Ranking nanobody variants against the toxin CcdB

The surface this nanobody covers on CcdB, a toxin from Pseudomonadota, is built from strands bearing largely nonpolar side chains, several neighbouring loops and a short stretch of helix. The binder meets it with its three CDR loops and part of its framework. Every structure and outcome here is computed, and none comes from an assay.

Target sequence: MARYDFYRNADGNGYLLDVQSDLLEGLNTRVVIPLMPPQIAPVPGRRLNPTFAIDGKDHVMVTQFISAFTASELSDAEGNLSKHHDDIVAALDMLFQGF

Starting binder: QVQLVESGGGLVQAGGSLRLSCAASGFTDNILYMNWFRRAPGKEREFVAAINVGSGRTFYTDSVQGRFTISRDHAKNTVSLQMNSLRPEDTAVYYCAALLKRRGQFSMYWGQGTRVTVSA

The two are predicted to dock like this:
């Protein structure tokens, strides 16, 4: 498990994005944010809720739904969004810092 | 499962107010957020408002900020949307939606919708 790995949501709709620091990989929990299809995603703010393409389809990072899962609840990683680091960090900054 | 029933839709003149309600029943223990979405004729469904069930923190889309208020009632399994200063562009079917956290997933459950019509 690594920061910005994403996992298929168990019901097949969307993904779970790991936003936890790699320095904390020894914990048995992972902090994740849902990546939702735009049709079902709450989008209160553009910076808070960036959109990423995964396998050719847009997904909204619903940052305000941040939650902790045990590592055993997550499947195998489908891929990694590290190329979107700046947008992900900006969304987390909006959630935690307000700027 | 979770069942959601909306009520309170109807016809109102521009500038008027309506209060929508959504009652949740069934397995409601894991609801994290209650949401309102809407779908205007010929458009995709869009987010309107959300409330965190635990903290009471609220979120709104820009176009309704300051006019709409999402809240929870005493019943705890009921959420309301107070819609003030209504405009014709607010005309839509309004849907209640519940976000649940389950093992390995987030799941969204939807109501059937209630129609709101705002006349000029």

Numbering runs sequentially along each chain and follows no antibody scheme. Each candidate makes one edit to the binder and is compared with the parent, the best design so far.

Begin in CDR3, where F106 rests against target L16, P34, S67 and F69, and its backbone hydrogen-bonds to target N9. Would dropping F106L from the panel mean missing a better binder?

Prediction: Yes, it is expected to bind better, and it becomes the parent. Leucine keeps all those contacts, while binder Q105 now packs against target D11 and binder S107 hydrogen-bonds to it. The smaller nonpolar side chain may let the loop settle more comfortably onto the strands.

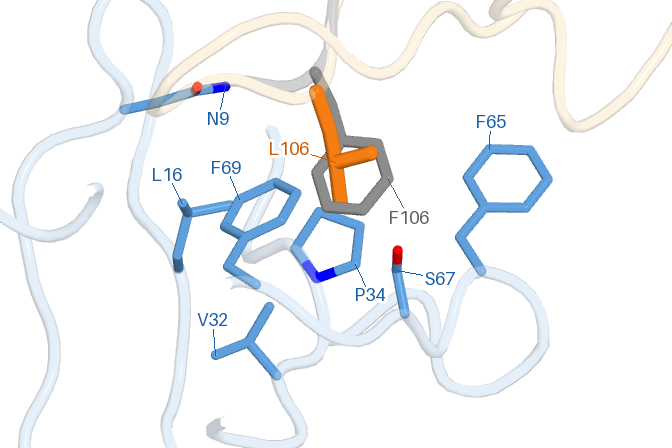
F106L beside target N9, L16, P34, S67 and F69, with the old side chain gray, the new one orange and target residues blue. In every panel, a dashed line is a polar contact in that particular model; the text goes by what most predictions agree on, which may be fewer bonds.

Nearby, binder G104 shares a backbone hydrogen bond with target A10. What does G104D do to binding?

Prediction: A reduction, so glycine stays. Aspartate keeps that bond and adds contacts with target E73, L74 and S75, while binder F37 loses target A41. Placing a negative charge beside E73 may cost more than the new contacts repay.

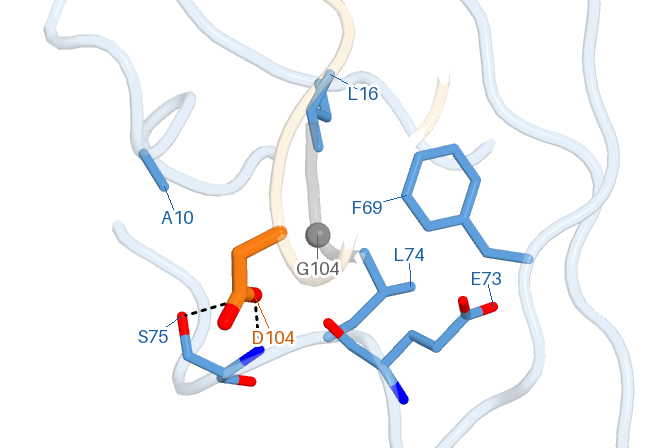
G104D with target A10, E73, L74 and S75.

In CDR1, L32 only grazes target S67. Does L32N damage the interface?

Prediction: No, binding likely holds, and the parent is unchanged. Asparagine makes no lasting contact with the target, which suggests that this position contributes little.

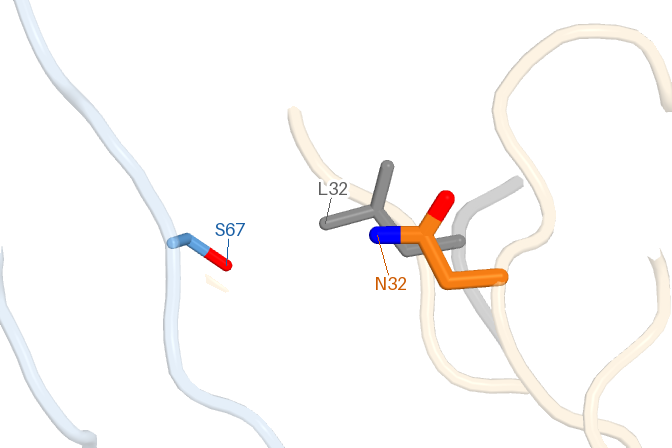
L32N near target S67.

Return to binder G104 and its backbone bond with target A10. Is G104S a stronger or weaker binder than the parent?

Prediction: Neither, it is about on par and is not carried forward. Serine adds hydrogen bonds to target E73, and binder K101 trades its bond to target A68 for a salt bridge with E73. A small neutral side chain seems acceptable where an acidic one is not.

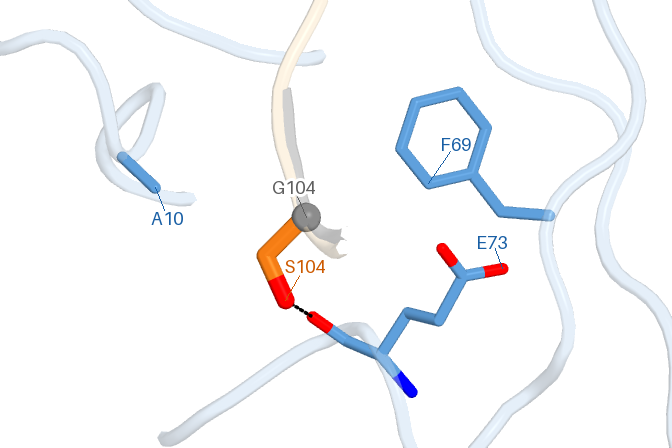
G104S with target A10, F69 and E73.

Binder L106 covers target L16, P34, S67 and F69. If we set L106G aside, do we overlook a better binder?

Prediction: No, modelled binding falls sharply, and leucine stays. No reliable pose emerges, so the new contacts are unknown. Removing the side chain presumably uncovers the nonpolar patch and loosens the loop.

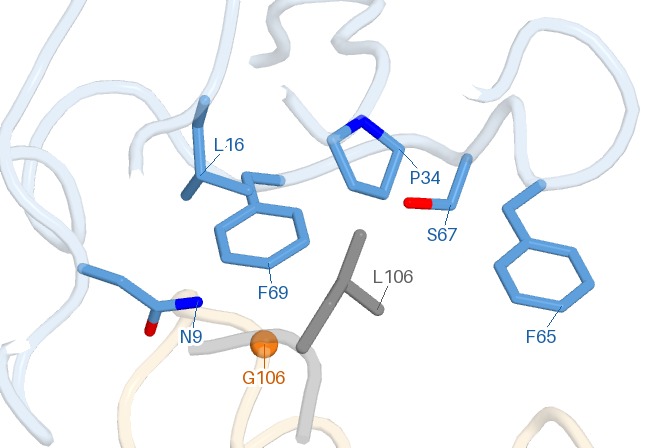
L106G with target L16, P34, S67 and F69.

Next door in CDR3, Q105 lies against target A10 and D11 and hydrogen-bonds to the D11 backbone. What is the outcome of Q105I?

Prediction: A drop in binding, so the parent stands. The candidate cannot be placed on the target with confidence. Isoleucine has no side-chain amide for that hydrogen bond, which may account for the loss.

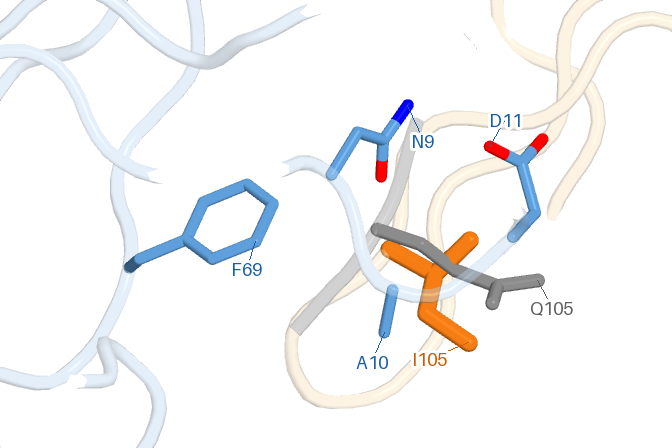
Q105I with target N9, A10 and D11.

K101, also in CDR3, leans on target F69 and hydrogen-bonds to the backbone of target A68. Would K101L harm the interface?

Prediction: Yes, binding likely suffers badly, and lysine is retained. The bound arrangement is uncertain. Leucine offers hydrocarbon, as lysine's stem does, but the site probably needs the long reach and charged tip as well.

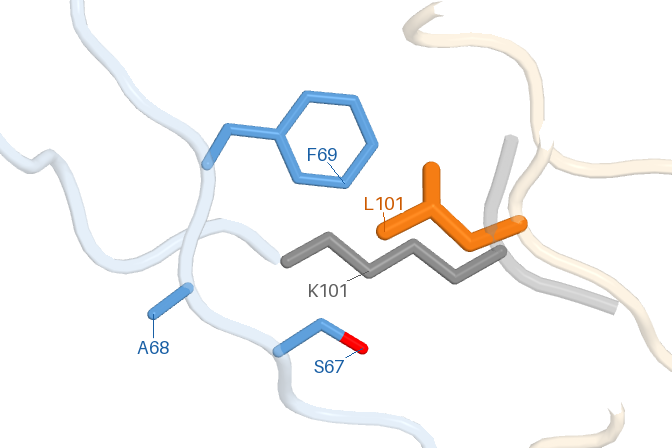
K101L with target S67, A68 and F69.

In CDR1, Y33 packs against the target loop residues Q64 and F65 and hydrogen-bonds to the Q64 backbone. Does Y33F bind more strongly or more weakly than the parent?

Prediction: More strongly, and it becomes the parent. Phenylalanine gives up the hydrogen bond but still touches both residues. Perhaps that bond does not repay the cost of stripping water from the hydroxyl.

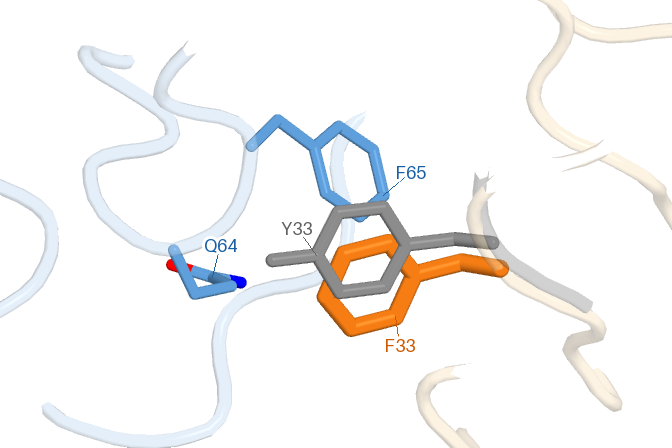
Y33F with target Q64 and F65.

Binder Q105 still lies along target A10 and D11, bonded to the D11 backbone. Would leaving out Q105Y cost us a better binder?

Prediction: No, leave it out, as computed binding declines steeply. Tyrosine touches target N9, A10 and D11 but lacks the hydrogen bond. Binder F47 also loses target V43, and binder K101 switches from target A68 to E73. Both replacements at 105 suggest that packing cannot stand in for the amide.

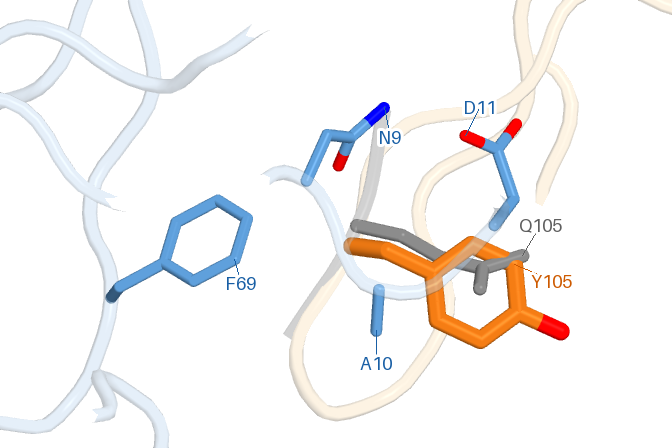
Q105Y with target N9, A10, D11 and F69.

M108 in CDR3 lightly brushes target M36, I40 and F65. How does binding respond to M108I?

Prediction: With a large reduction, so methionine stays. There is no dependable pose, and such light contacts do not explain the size of the loss. Isoleucine branches close to the backbone and may not fit where flexible methionine does.

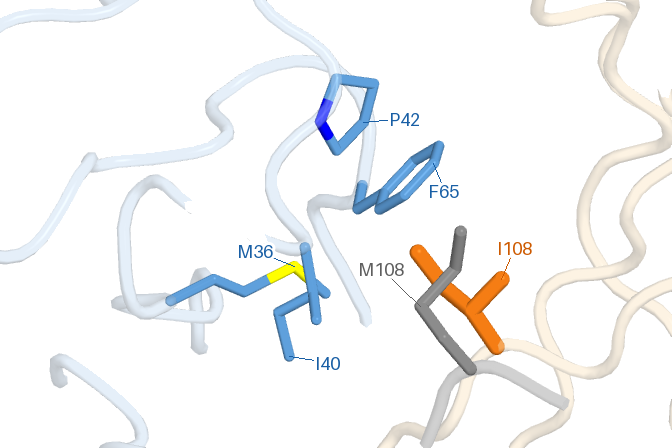
M108I with target M36, I40, P42 and F65.

Consider binder K101 again, lying on target F69 and bonded to the A68 backbone. Can you tell whether K101V hurts the interface?

Prediction: It likely does, severely, and the edit is discarded. No trustworthy complex is obtained. Like leucine, valine is shorter than lysine and uncharged, which supports the idea that reach, a polar tip or both matter here.

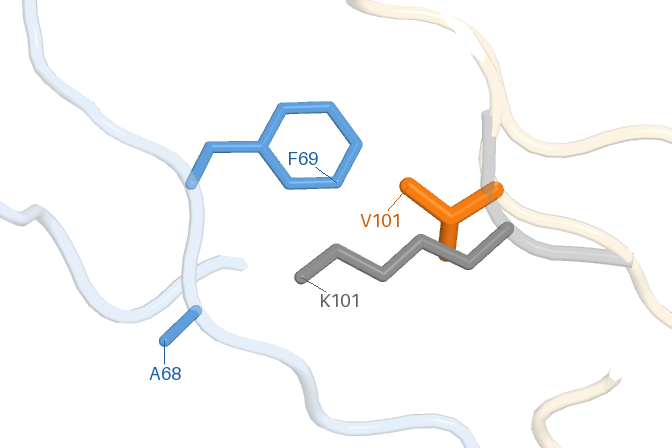
K101V with target A68 and F69.

R103 in CDR3 rests against E73 on the target's helix. Is R103W stronger or weaker than the parent?

Prediction: Stronger, and it is carried forward. Tryptophan covers both target S72 and E73. The backbone of binder G104 gains a hydrogen bond to E73, and binder K101 exchanges its bond to target A68 for a salt bridge with E73. That exchange also appears in candidates that do not improve, so the broad ring on the helix is the likelier source of the gain.

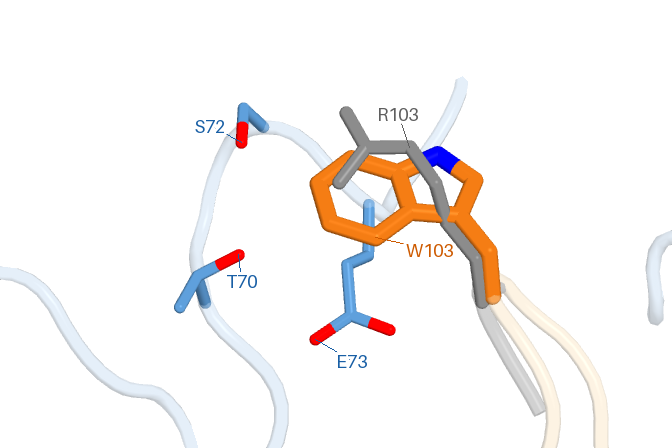
R103W with target T70, S72 and E73.

Move to CDR2, where F59 touches the target loop residues P44 and Q64. Would we miss a better binder by passing over F59Y?

Prediction: Yes, it is modelled to bind better and becomes the parent. Tyrosine keeps both contacts, and binder M108 now packs against target M36. No new hydrogen bond appears, so the contacts leave the hydroxyl's role unexplained, though a small shift in seating is possible.

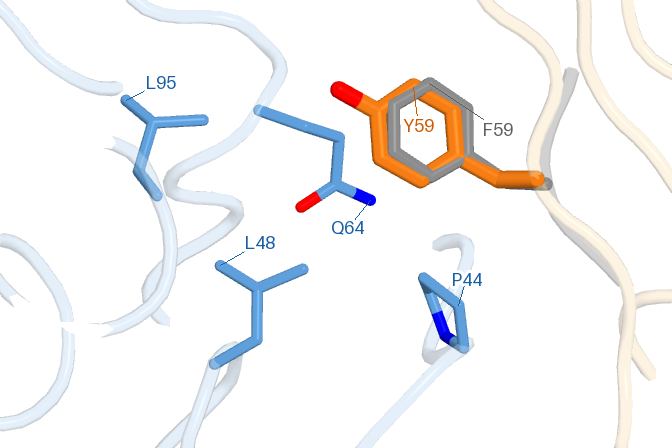
F59Y with target P44, L48, Q64 and L95.

Binder Y59 now spans target P44 and Q64. What happens to binding with Y59L?

Prediction: A large reduction, and tyrosine stays. Leucine reaches Q64 but not P44, and binder M108 loses target M36. Aromatic rings stack well against proline, an interaction leucine probably cannot replace.

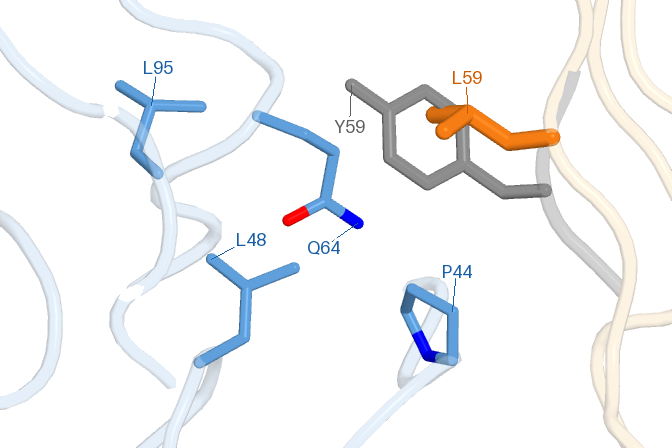
Y59L with target P44, L48, Q64 and L95.

N35 in CDR1 makes only glancing contact with target P42 and F65. Does N35R impair the interface?

Prediction: Yes, binding likely suffers greatly, so asparagine remains. The candidate finds no convincing placement. There may be too little room for a long, charged side chain beside these nonpolar residues.

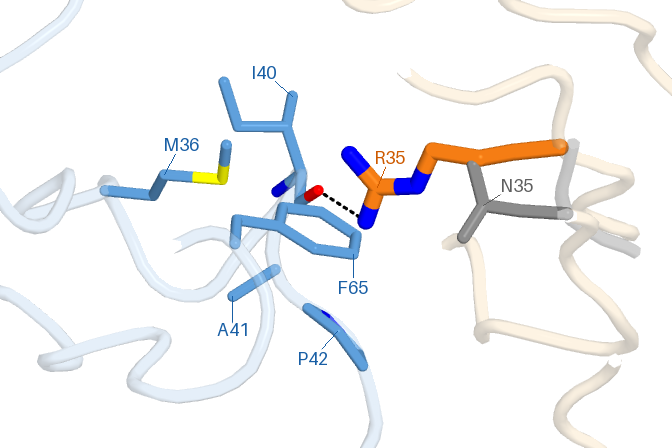
N35R with target M36, I40, P42 and F65.

Binder F33 sits against target Q64 and F65. Does F33M strengthen or weaken binding relative to the parent?

Prediction: It weakens it, and the parent stands. Methionine keeps F65 but loses Q64, and binder M108 parts from target M36. A flat ring seems to span the two loop residues better than a flexible chain.

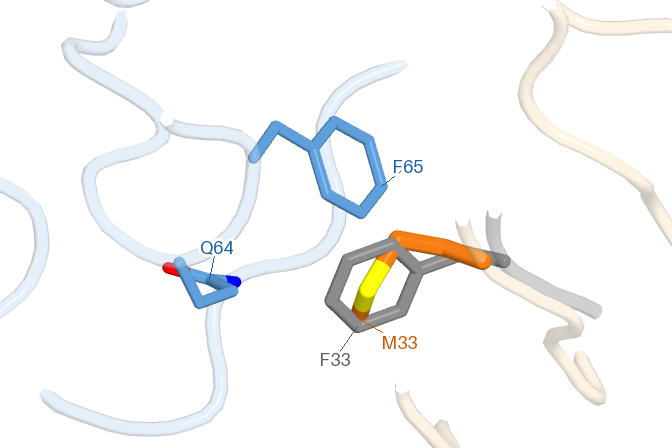
F33M with target Q64 and F65.

Back in CDR3, L106 lies over target L16, P34, S67 and F69. Suppose we omit L106H: is a better binder lost?

Prediction: No, expected binding is far weaker, and leucine is kept. Histidine hydrogen-bonds to S67 but no longer touches L16. Binder S107 loses its bond to target D11, and binder M108 loses target M36 and F65. A polar ring appears poorly suited to this mostly nonpolar patch.

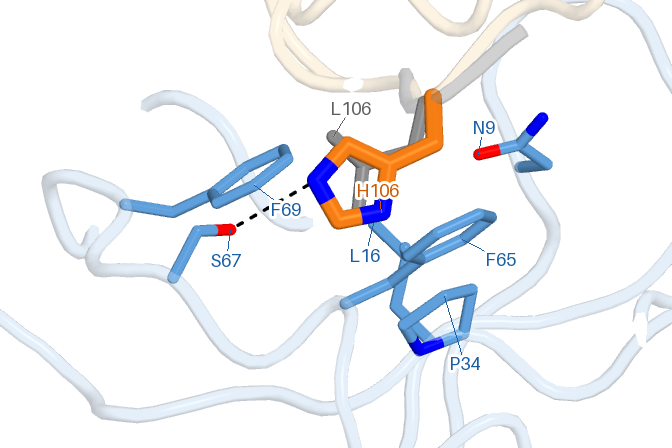
L106H with target L16, P34, S67 and F69.

Take binder Y59 again, in contact with target P44 and Q64. What is the binding outcome of Y59M?

Prediction: A steep reduction, so the edit is not kept. Methionine holds only Q64, while binder F33, F47 and M108 lose target Q64, V43 and M36, respectively. As with leucine, the missing P44 contact points to a need for a ring.

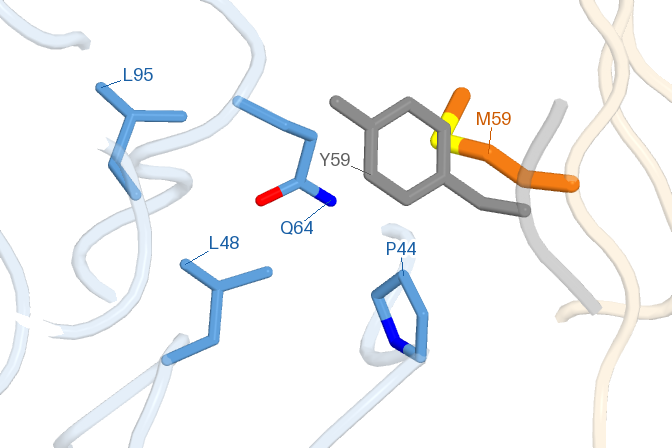
Y59M with target P44, L48, Q64 and L95.

L99 in CDR3 presses against target F65. Would L99I damage the interface?

Prediction: Yes, binding likely suffers heavily, and leucine stays. Isoleucine still touches F65, although binder M108 loses target M36. That hardly explains so large a loss, but moving the branch nearer the backbone may disturb neighbouring packing.

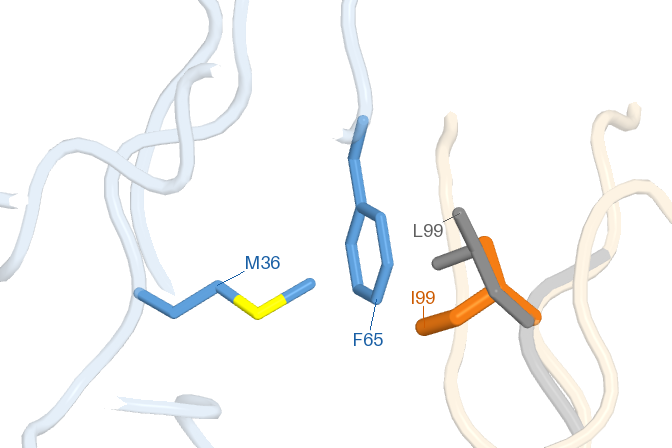
L99I with target M36 and F65.

The best design overall combines F106L, Y33F, R103W and F59Y. It is predicted to bind far better than the start, and its interface is modelled with confidence.

Final binder: QVQLVESGGGLVQAGGSLRLSCAASGFTDNILFMNWFRRAPGKEREFVAAINVGSGRTYYTDSVQGRFTISRDHAKNTVSLQMNSLRPEDTAVYYCAALLKRWGQLSMYWGQGTRVTVSA

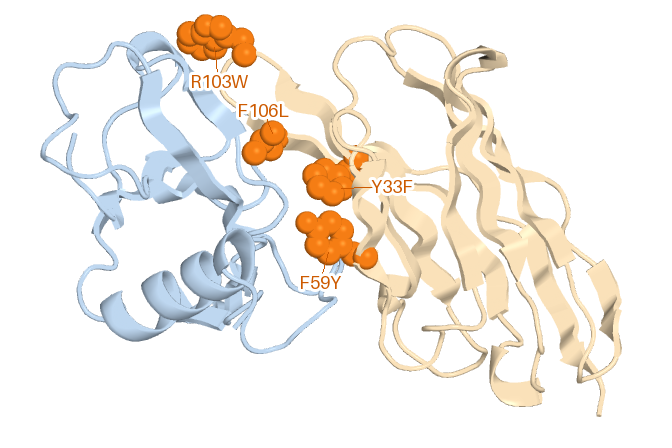
The whole final complex, with the target pale blue, the binder pale orange and the side chains that differ from the start as orange spheres.

What, then, does CcdB want from a binder? In CDR3, the predictions favor leucine at 106 on the nonpolar strand patch and tryptophan at 103 on the helix. Around them they favor precise polar contacts: lysine at 101 reaching target E73, glutamine at 105 bonding to the backbone of target D11, and glycine or serine at 104 pairing with the backbone of target A10.

Against the target's other loops, they favor aromatic rings, with phenylalanine at 33 over target Q64 and F65 and tyrosine at 59 over target P44 and Q64. Binder L99 and M108 complete the packing around target F65. Framework residues F37, F47 and W110 cover target I40 through P44, although no candidate tests them.

The predictions argue against an acid at binder position 104, glycine or histidine at 106, short nonpolar side chains at 101, and giving up the amide at 105 or the rings at 33 and 59. They also disfavor isoleucine at 99 or 108 and arginine at 35. Light contact is no promise of freedom: position 32 accepts its edit, while 35 and 108 do not.